Scientist: The site is a largely helical surface where acidic side chains lie beside hydrophobic ones, so a binder has to accommodate charge and grease together. The target is a type II toxin-antitoxin system VapC family toxin from a Nitrososphaerota archaeon, and the binder is an antibody Fv.

Target sequence: MADSGRDQEHLGIDTNVLVAYLDNEHPLHPETSSLSRKSAAFCPTVIHEAYHTLVFKMKWDKQEASEVLTEVIADENNAFVNQTVRTTKVGLNMSVGHGLGGRDSLILATYLSAGLKNFLTYDKALLSLRVASYGKNSLRIRHP

Starting binder: VH: EVQLVESGGGLVQPGKSLKLSCEASGFKFRRRNMHWVRQAPGRGLESVAYIFENGFTQKYADAVKGRFTVSRDNAKNLLFLQMNILKSEDTAMYYCARLSGKDDYWGQGTMVTVSS VL: DIQMTQSPSSLPASLGDRVTINCQASQDIINLLNWYQQKPGKAPKLLIYYATNLQDGVPSRFSGSGSGRDSSFTISSLESEDIGSYYCQQSLKGPYTFGPGTKLEIK

Structure prediction before any mutation:
Amino acid sequence: MADSGRDQEHLGIDTNVLVAYLDNEHPLHPETSSLSRKSAAFCPTVIHEAYHTLVFKMKWDKQEASEVLTEVIADENNAFVNQTVRTTKVGLNMSVGHGLGGRDSLILATYLSAGLKNFLTYDKALLSLRVASYGKNSLRIRHP
Amino acid sequence: EVQLVESGGGLVQPGKSLKLSCEASGFKFRRRNMHWVRQAPGRGLESVAYIFENGFTQKYADAVKGRFTVSRDNAKNLLFLQMNILKSEDTAMYYCARLSGKDDYWGQGTMVTVSS
Amino acid sequence: DIQMTQSPSSLPASLGDRVTINCQASQDIINLLNWYQQKPGKAPKLLIYYATNLQDGVPSRFSGSGSGRDSSFTISSLESEDIGSYYCQQSLKGPYTFGPGTKLEIK
């Protein structure tokens, strides 16, 4: 029953969206309320960065951050999209081809390789791309 | 210093409603996921409801889905359980709990009795 | 929901005995398994969190082990104050479900 392809309308989530969703004091927190009613996708890079941001930048206790991130990953409505050697190489190719940073290209490559159709971010540079493509797959980059 | 104080329990007839409250203090309530756990007399512990720290996500045990609603007011440090269409099977001590690894804490509970 | 099972359901034992309670989850819960003790009329008390970590103030005769789907809880030498009910609980995802409990009694 674990389908590694596509067919669910999971929204790929960038770190800045996840942090705004989790942090009640974030200026953009109210805009994120609808995400709880949607199926989301996360990758290791996004979860790692969210933990770092919550704990080291926003001074959350490690237990607080770990608890909420674990629950996000475990939620049955969400998907956790792994990163592999293949997706890493795709990301490196995209970084060179599109002039993207390595982090951005890895996240995009991960969600593209999983067949996701939408990626939510507040990052203006990523939003300016509008669409990322690899092979037959395309990923629309949207503001939440 | 941490305190969780439940209130709102009592005797109620089947089919009626009751709302439980839990007042939290001594910790950053708005950053913690919160739980309602119940225990029928002489029986084991049963998870009832769970609400995410931001209040946007709620999960329920199958036995209470569609009848119970968990909510929270992070500004007032309050957790709520709205219980509708009560059944005799809902008779239990209801605990408000922070179930968080080492940072585990339980209230003393409030008793709900559903009897005709 | 993640289903939790627990054995035995009732455990009569003598003082000084080594006691072991087993717990199984319906899916992999990594090490996110906790053990509670409950005395009659009291709220549950956390003994072990994340399978193996002893909560502050809990005597060293209590221990836990396991990962994945299977975990166990051990009292190395039973004392009279250990009478009560014991529950395992998964904390991978809410609602954090409990095992059905084990009633520990002195013979």

Colleague: The structures, and whether each mutation strengthens or weakens binding, are computed rather than measured. HC and LC mark the binder's heavy and light chains, and numbering runs sequentially along each chain.

Scientist: HC S100, in CDR-H3, hydrogen bonds to target E67. Is S to H at position 100 harmful or helpful to the complex?

Colleague: Very harmful, by prediction. No reliable pose emerges, but an imidazole ring may be too bulky where a small hydroxyl fits.

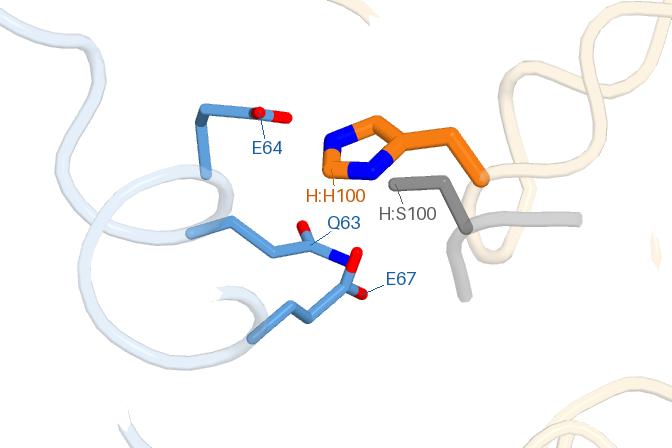
HC S to H at position 100 near target Q63, E64 and E67, with the old side chain gray, the new one orange and the target's residues blue. Only one of the repeated predictions is pictured each time, with dashes for its possible hydrogen bonds; the description keeps to bonds found in a majority of the models.

Scientist: HC N54, in CDR-H2, hydrogen bonds to the backbone of target Y21. Is it true that N to L at position 54 binds more poorly than the running best?

Colleague: Yes, predicted binding is far poorer, and the pose is uncertain. Leucine is similar in size but lacks the amide, which probably leaves that backbone group without a partner.

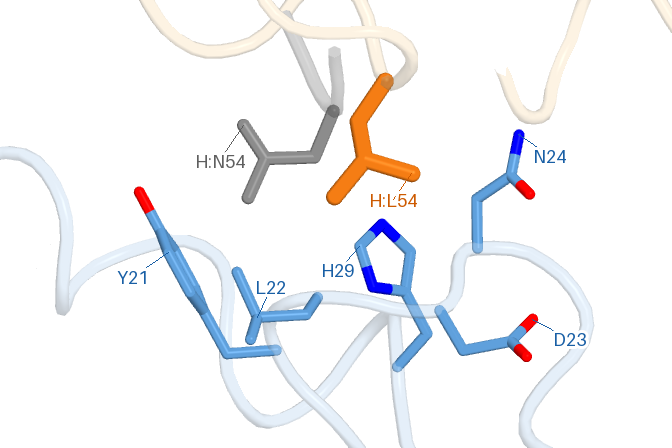
HC N to L at position 54, near target Y21, L22 and N24.

Scientist: HC F56, also in CDR-H2, rests against target Y21, H29 and S33, and its backbone bonds to S36. Would you keep or drop F to Y at position 56?

Colleague: Drop it; predicted binding suffers. Tyrosine keeps the packing and adds hydrogen bonds to target H29, but the S36 bond goes. Making room for the hydroxyl may shift the loop unfavorably.

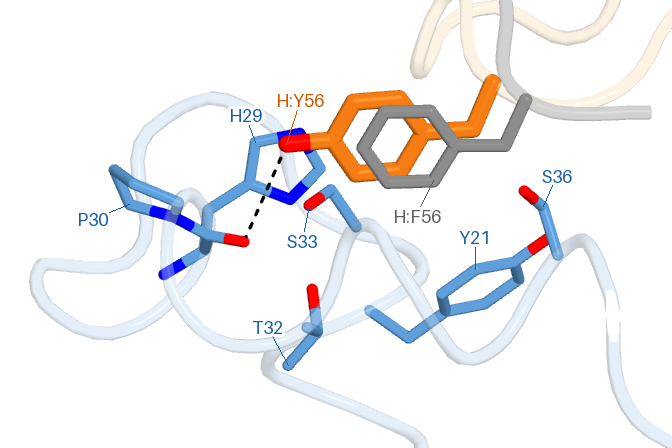
HC F to Y at position 56, near target Y21, H29, S33 and S36.

Scientist: HC R31, in CDR-H1, lies against target W60 and E64 and forms a salt bridge with E64. Does R to K at position 31 bring stronger binding?

Colleague: No, modelled binding weakens sharply, with no dependable pose. The charge is unchanged, so arginine's flat guanidinium group may be what suits a tryptophan beside a carboxylate.

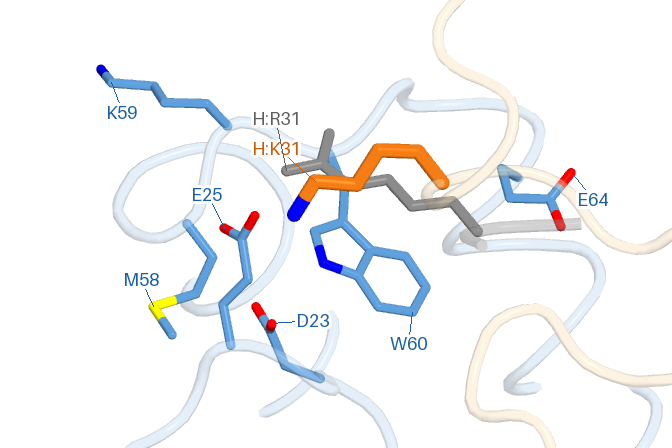
HC R to K at position 31, near target W60 and E64.

Scientist: HC E53, in CDR-H2, hydrogen bonds to target N24 and touches V68. Does E to Y at position 53 harm or help?

Colleague: It is predicted to do great harm. The binder cannot be placed with confidence; perhaps the ring is too large for this spot.

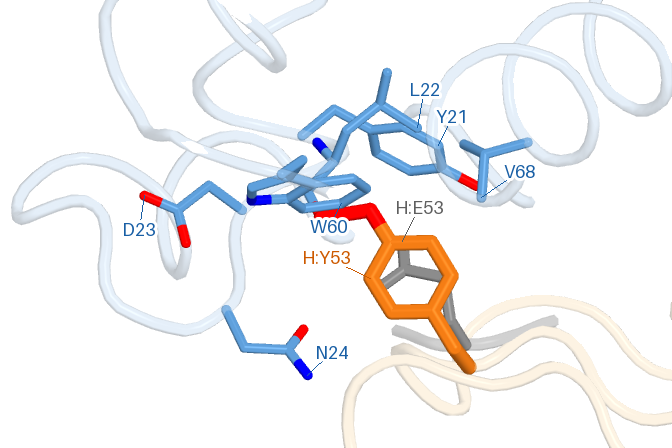
HC E to Y at position 53, near target L22, N24 and V68.

Scientist: Back to HC R31 and its hold on target W60 and E64. Am I right that R to T at position 31 binds more poorly?

Colleague: You are, according to the prediction. Threonine only grazes target E64. Being short and neutral, it presumably can replace neither the salt bridge nor the contact with W60.

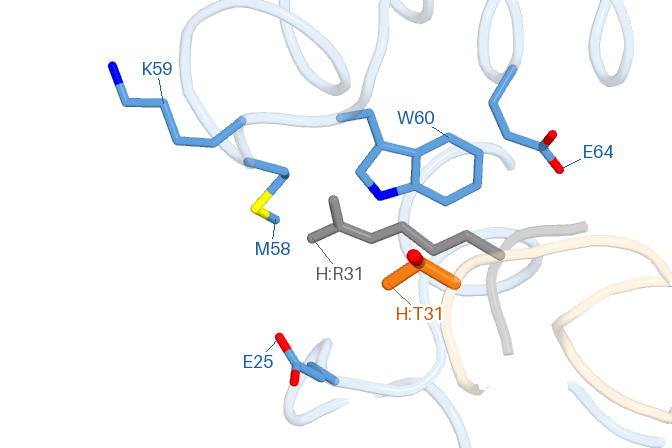
HC R to T at position 31, near target W60 and E64.

Scientist: LC S91, in CDR-L3, just brushes target E71. Keep or drop S to T at position 91?

Colleague: Drop it; computed binding declines. Threonine makes no lasting contact with the target, and losing so faint a touch hardly explains the result.

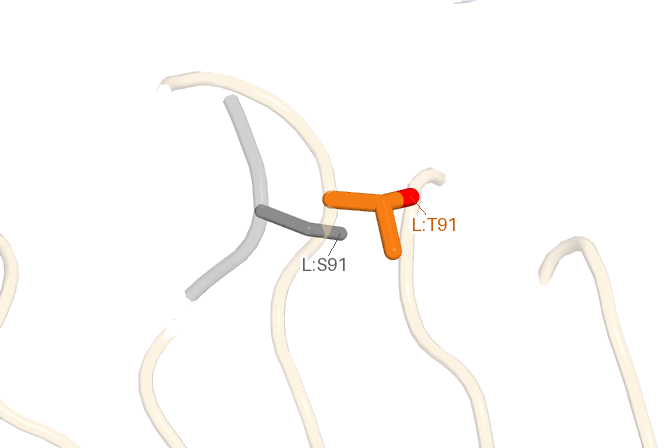
LC S to T at position 91, with no target residue close enough to be drawn.

Scientist: HC F52, in CDR-H2, sits against target L22, V68, E71 and V72. Does F to E at position 52 strengthen binding?

Colleague: No, predicted binding is much weaker, and no convincing pose is found. A carboxylate would probably be costly to bury among those aliphatic side chains, and target E71 would repel it.

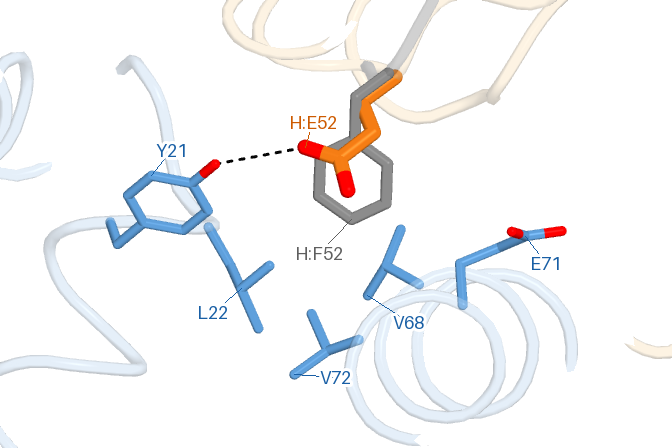
HC F to E at position 52, near target L22, V68, E71 and V72.

Scientist: LC G94, in CDR-L3, hydrogen bonds to target E71 through its backbone. Is G to F at position 94 harmful or helpful?

Colleague: Severely harmful in the model, which leaves the pose unresolved. Glycine may permit a close approach or a backbone shape that phenylalanine cannot.

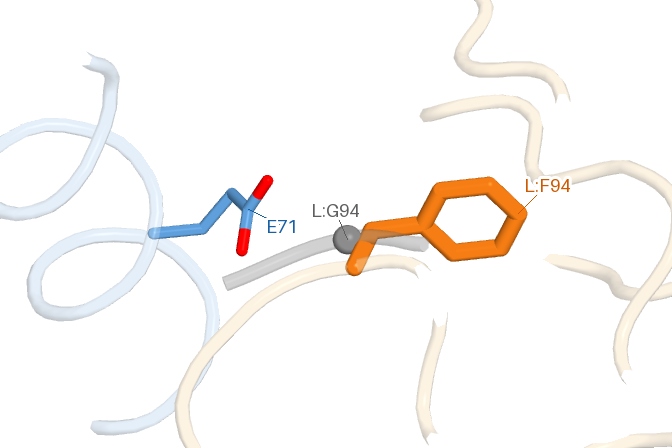
LC G to F at position 94, near target E71.

Scientist: HC R30, in CDR-H1, lies against target E25, forms a salt bridge with it, and bonds to N24 through its backbone. Is it true that R to H at position 30 binds more poorly?

Colleague: No, it is predicted to bind more strongly, and this candidate becomes the running best. Histidine keeps the backbone bond and settles against target N24, giving up the salt bridge. Elsewhere, HC F56 gains packing with target S36, while HC T57 loses its bond to target Y21. A snug fit may be worth more here than the ion pair.

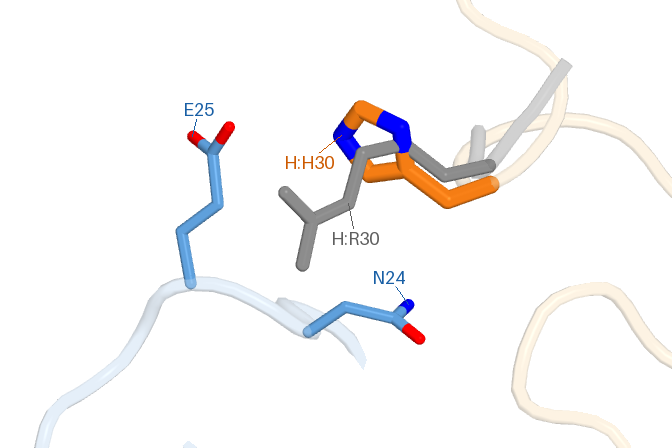
HC R to H at position 30, near target N24 and E25.

Scientist: With HC H30 carried forward, HC F56 contacts target Y21, H29, S33 and S36. Would you keep or drop F to D at position 56?

Colleague: Drop it; predicted binding suffers badly, and there is no trustworthy pose. Aspartate removes the broad ring and adds charge. Taken with the tyrosine result, this suggests the patch prefers a plain, nonpolar aromatic.

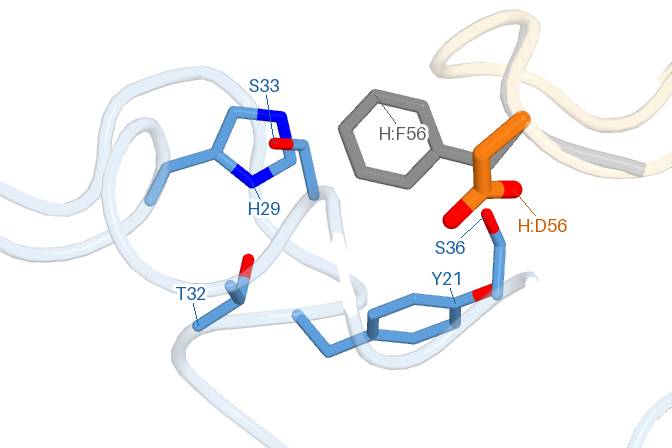
HC F to D at position 56, laid onto the earlier design's pose, near target Y21, H29, S33 and S36.

Scientist: HC S100 now bonds to target Q63 through its backbone, as well as to E67. Does S to D at position 100 give stronger binding?

Colleague: No, computed binding falls steeply, and the placement is unclear. Aspartate would likely face target E67 with a like charge. Since histidine also fares badly, the position seems to need a small, neutral hydrogen-bond donor.

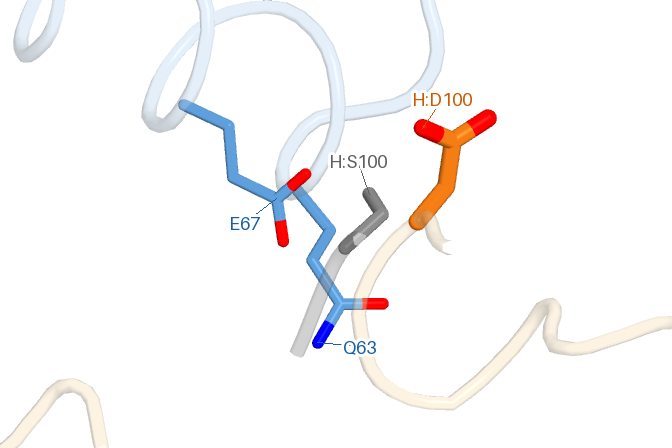
HC S to D at position 100, near target Q63 and E67.

Scientist: HC E53 now touches target L22 and V68 and still bonds to N24. Is E to N at position 53 harmful or helpful?

Colleague: Helpful, by prediction, so this is the new running best. Asparagine stays against target V68 and trades the N24 bond for one to the backbone of L22. HC H30 gains contact with target E25 and HC N33 a backbone bond to target E67, though HC F52 loses touch with target L22 and V68. The amide probably helps by removing negative charge near an acidic surface without tyrosine's bulk.

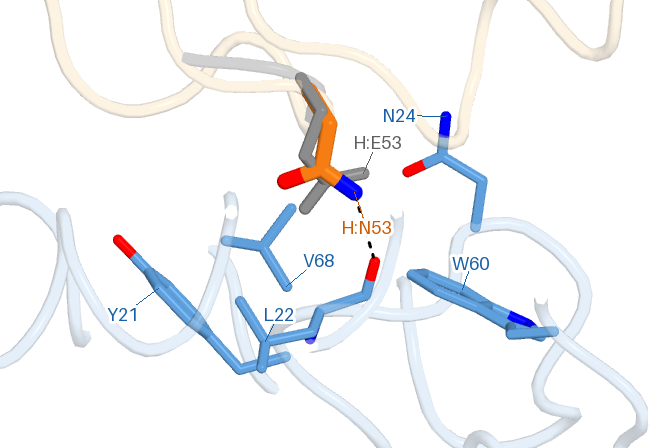
HC E to N at position 53, near target L22, N24 and V68.

Scientist: With HC H30 and N53 in place, HC R31 still engages target W60 and E64. Is it true that R to T at position 31 binds more poorly in this setting?

Colleague: Yes, far more poorly in the model. Threonine again scarcely reaches target E64, and the neighbors rearrange. HC R32 moves its salt bridge from target E67 to E64, and HC N33 loses its backbone bond to E67. HC H30 leaves target N24 and bonds to E25, while the backbone of HC G101 bonds to target E67. These new bonds apparently cannot make up for the arginine.

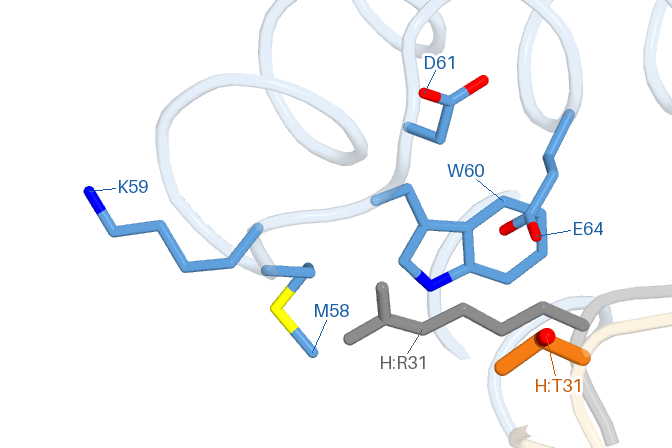
HC R to T at position 31, near target W60, D61 and E64.

Scientist: HC N33, in CDR-H1, presses against target E67 and bonds to it through its backbone. Keep or drop N to S at position 33?

Colleague: Keep it; predicted binding improves, making this candidate the running best. Serine retains the backbone bond and adds a hydrogen bond to target E71, while HC F52 regains target L22 and V68. The smaller side chain may let that ring settle back as the hydroxyl serves the carboxylate.

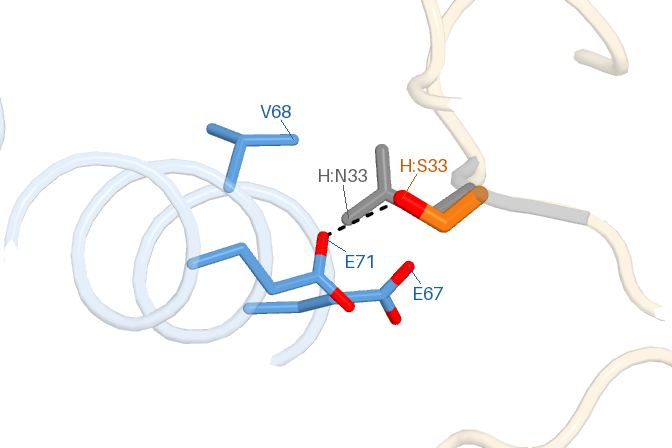
HC N to S at position 33, near target E67, V68 and E71.

Scientist: With HC S33 added, HC R31 keeps its packing and salt bridge at target W60 and E64. Does R to K at position 31 now bring stronger binding?

Colleague: No, modelled binding weakens. Lysine keeps both the packing and the salt bridge, so the contacts alone don't explain the loss. Guanidinium may simply meet the ring and the carboxylate with better geometry.

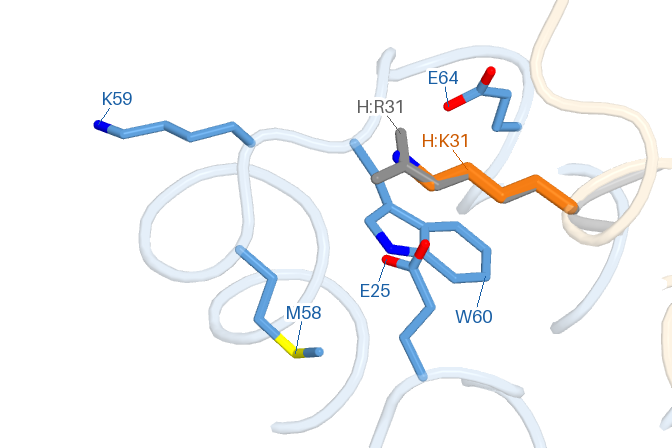
HC R to K at position 31, near target E25, W60 and E64.

Scientist: Which design comes out best overall?

Colleague: The one with three HC mutations: R to H at position 30, E to N at position 53 and N to S at position 33. Its interface is confidently modelled, and it is predicted to bind far better than the starting design.

Its sequence: VH: EVQLVESGGGLVQPGKSLKLSCEASGFKFHRRSMHWVRQAPGRGLESVAYIFNNGFTQKYADAVKGRFTVSRDNAKNLLFLQMNILKSEDTAMYYCARLSGKDDYWGQGTMVTVSS VL: DIQMTQSPSSLPASLGDRVTINCQASQDIINLLNWYQQKPGKAPKLLIYYATNLQDGVPSRFSGSGSGRDSSFTISSLESEDIGSYYCQQSLKGPYTFGPGTKLEIK

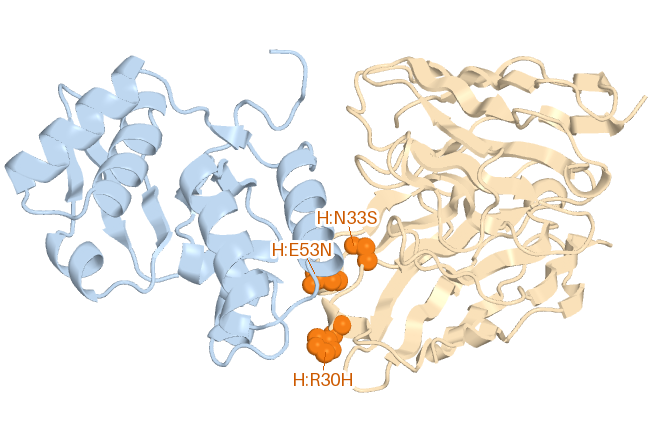
The whole final complex, with the target pale blue, the binder pale orange and the side chains that differ from the start as orange spheres.

Scientist: So what does this target want from a binder?

Colleague: Along the acidic helix, the predictions favor arginine at HC 31 for target W60 and E64, and small hydroxyls at HC 100 and 33 for target E67 and E71. They favor phenylalanine at HC 52, over target L22, V68 and V72, and at HC 56, against target Y21 and H29. Asparagines at HC 53 and 54 suit the target backbone at L22 and Y21, and histidine at HC 30 suits target N24 and E25. HC R32, Y50 and K59 and LC Y50, K93 and Y96 add polar contacts, though their importance is untested.

The predictions argue against acids at HC 52, 53, 56 and 100, bulky rings at HC 53, HC 100 and LC 94, and leucine at HC 54. They also disfavor even the conservative swaps to lysine at HC 31, tyrosine at HC 56 and threonine at LC 91. Fit appears to count for more here than simply adding hydrogen bonds or keeping a charge.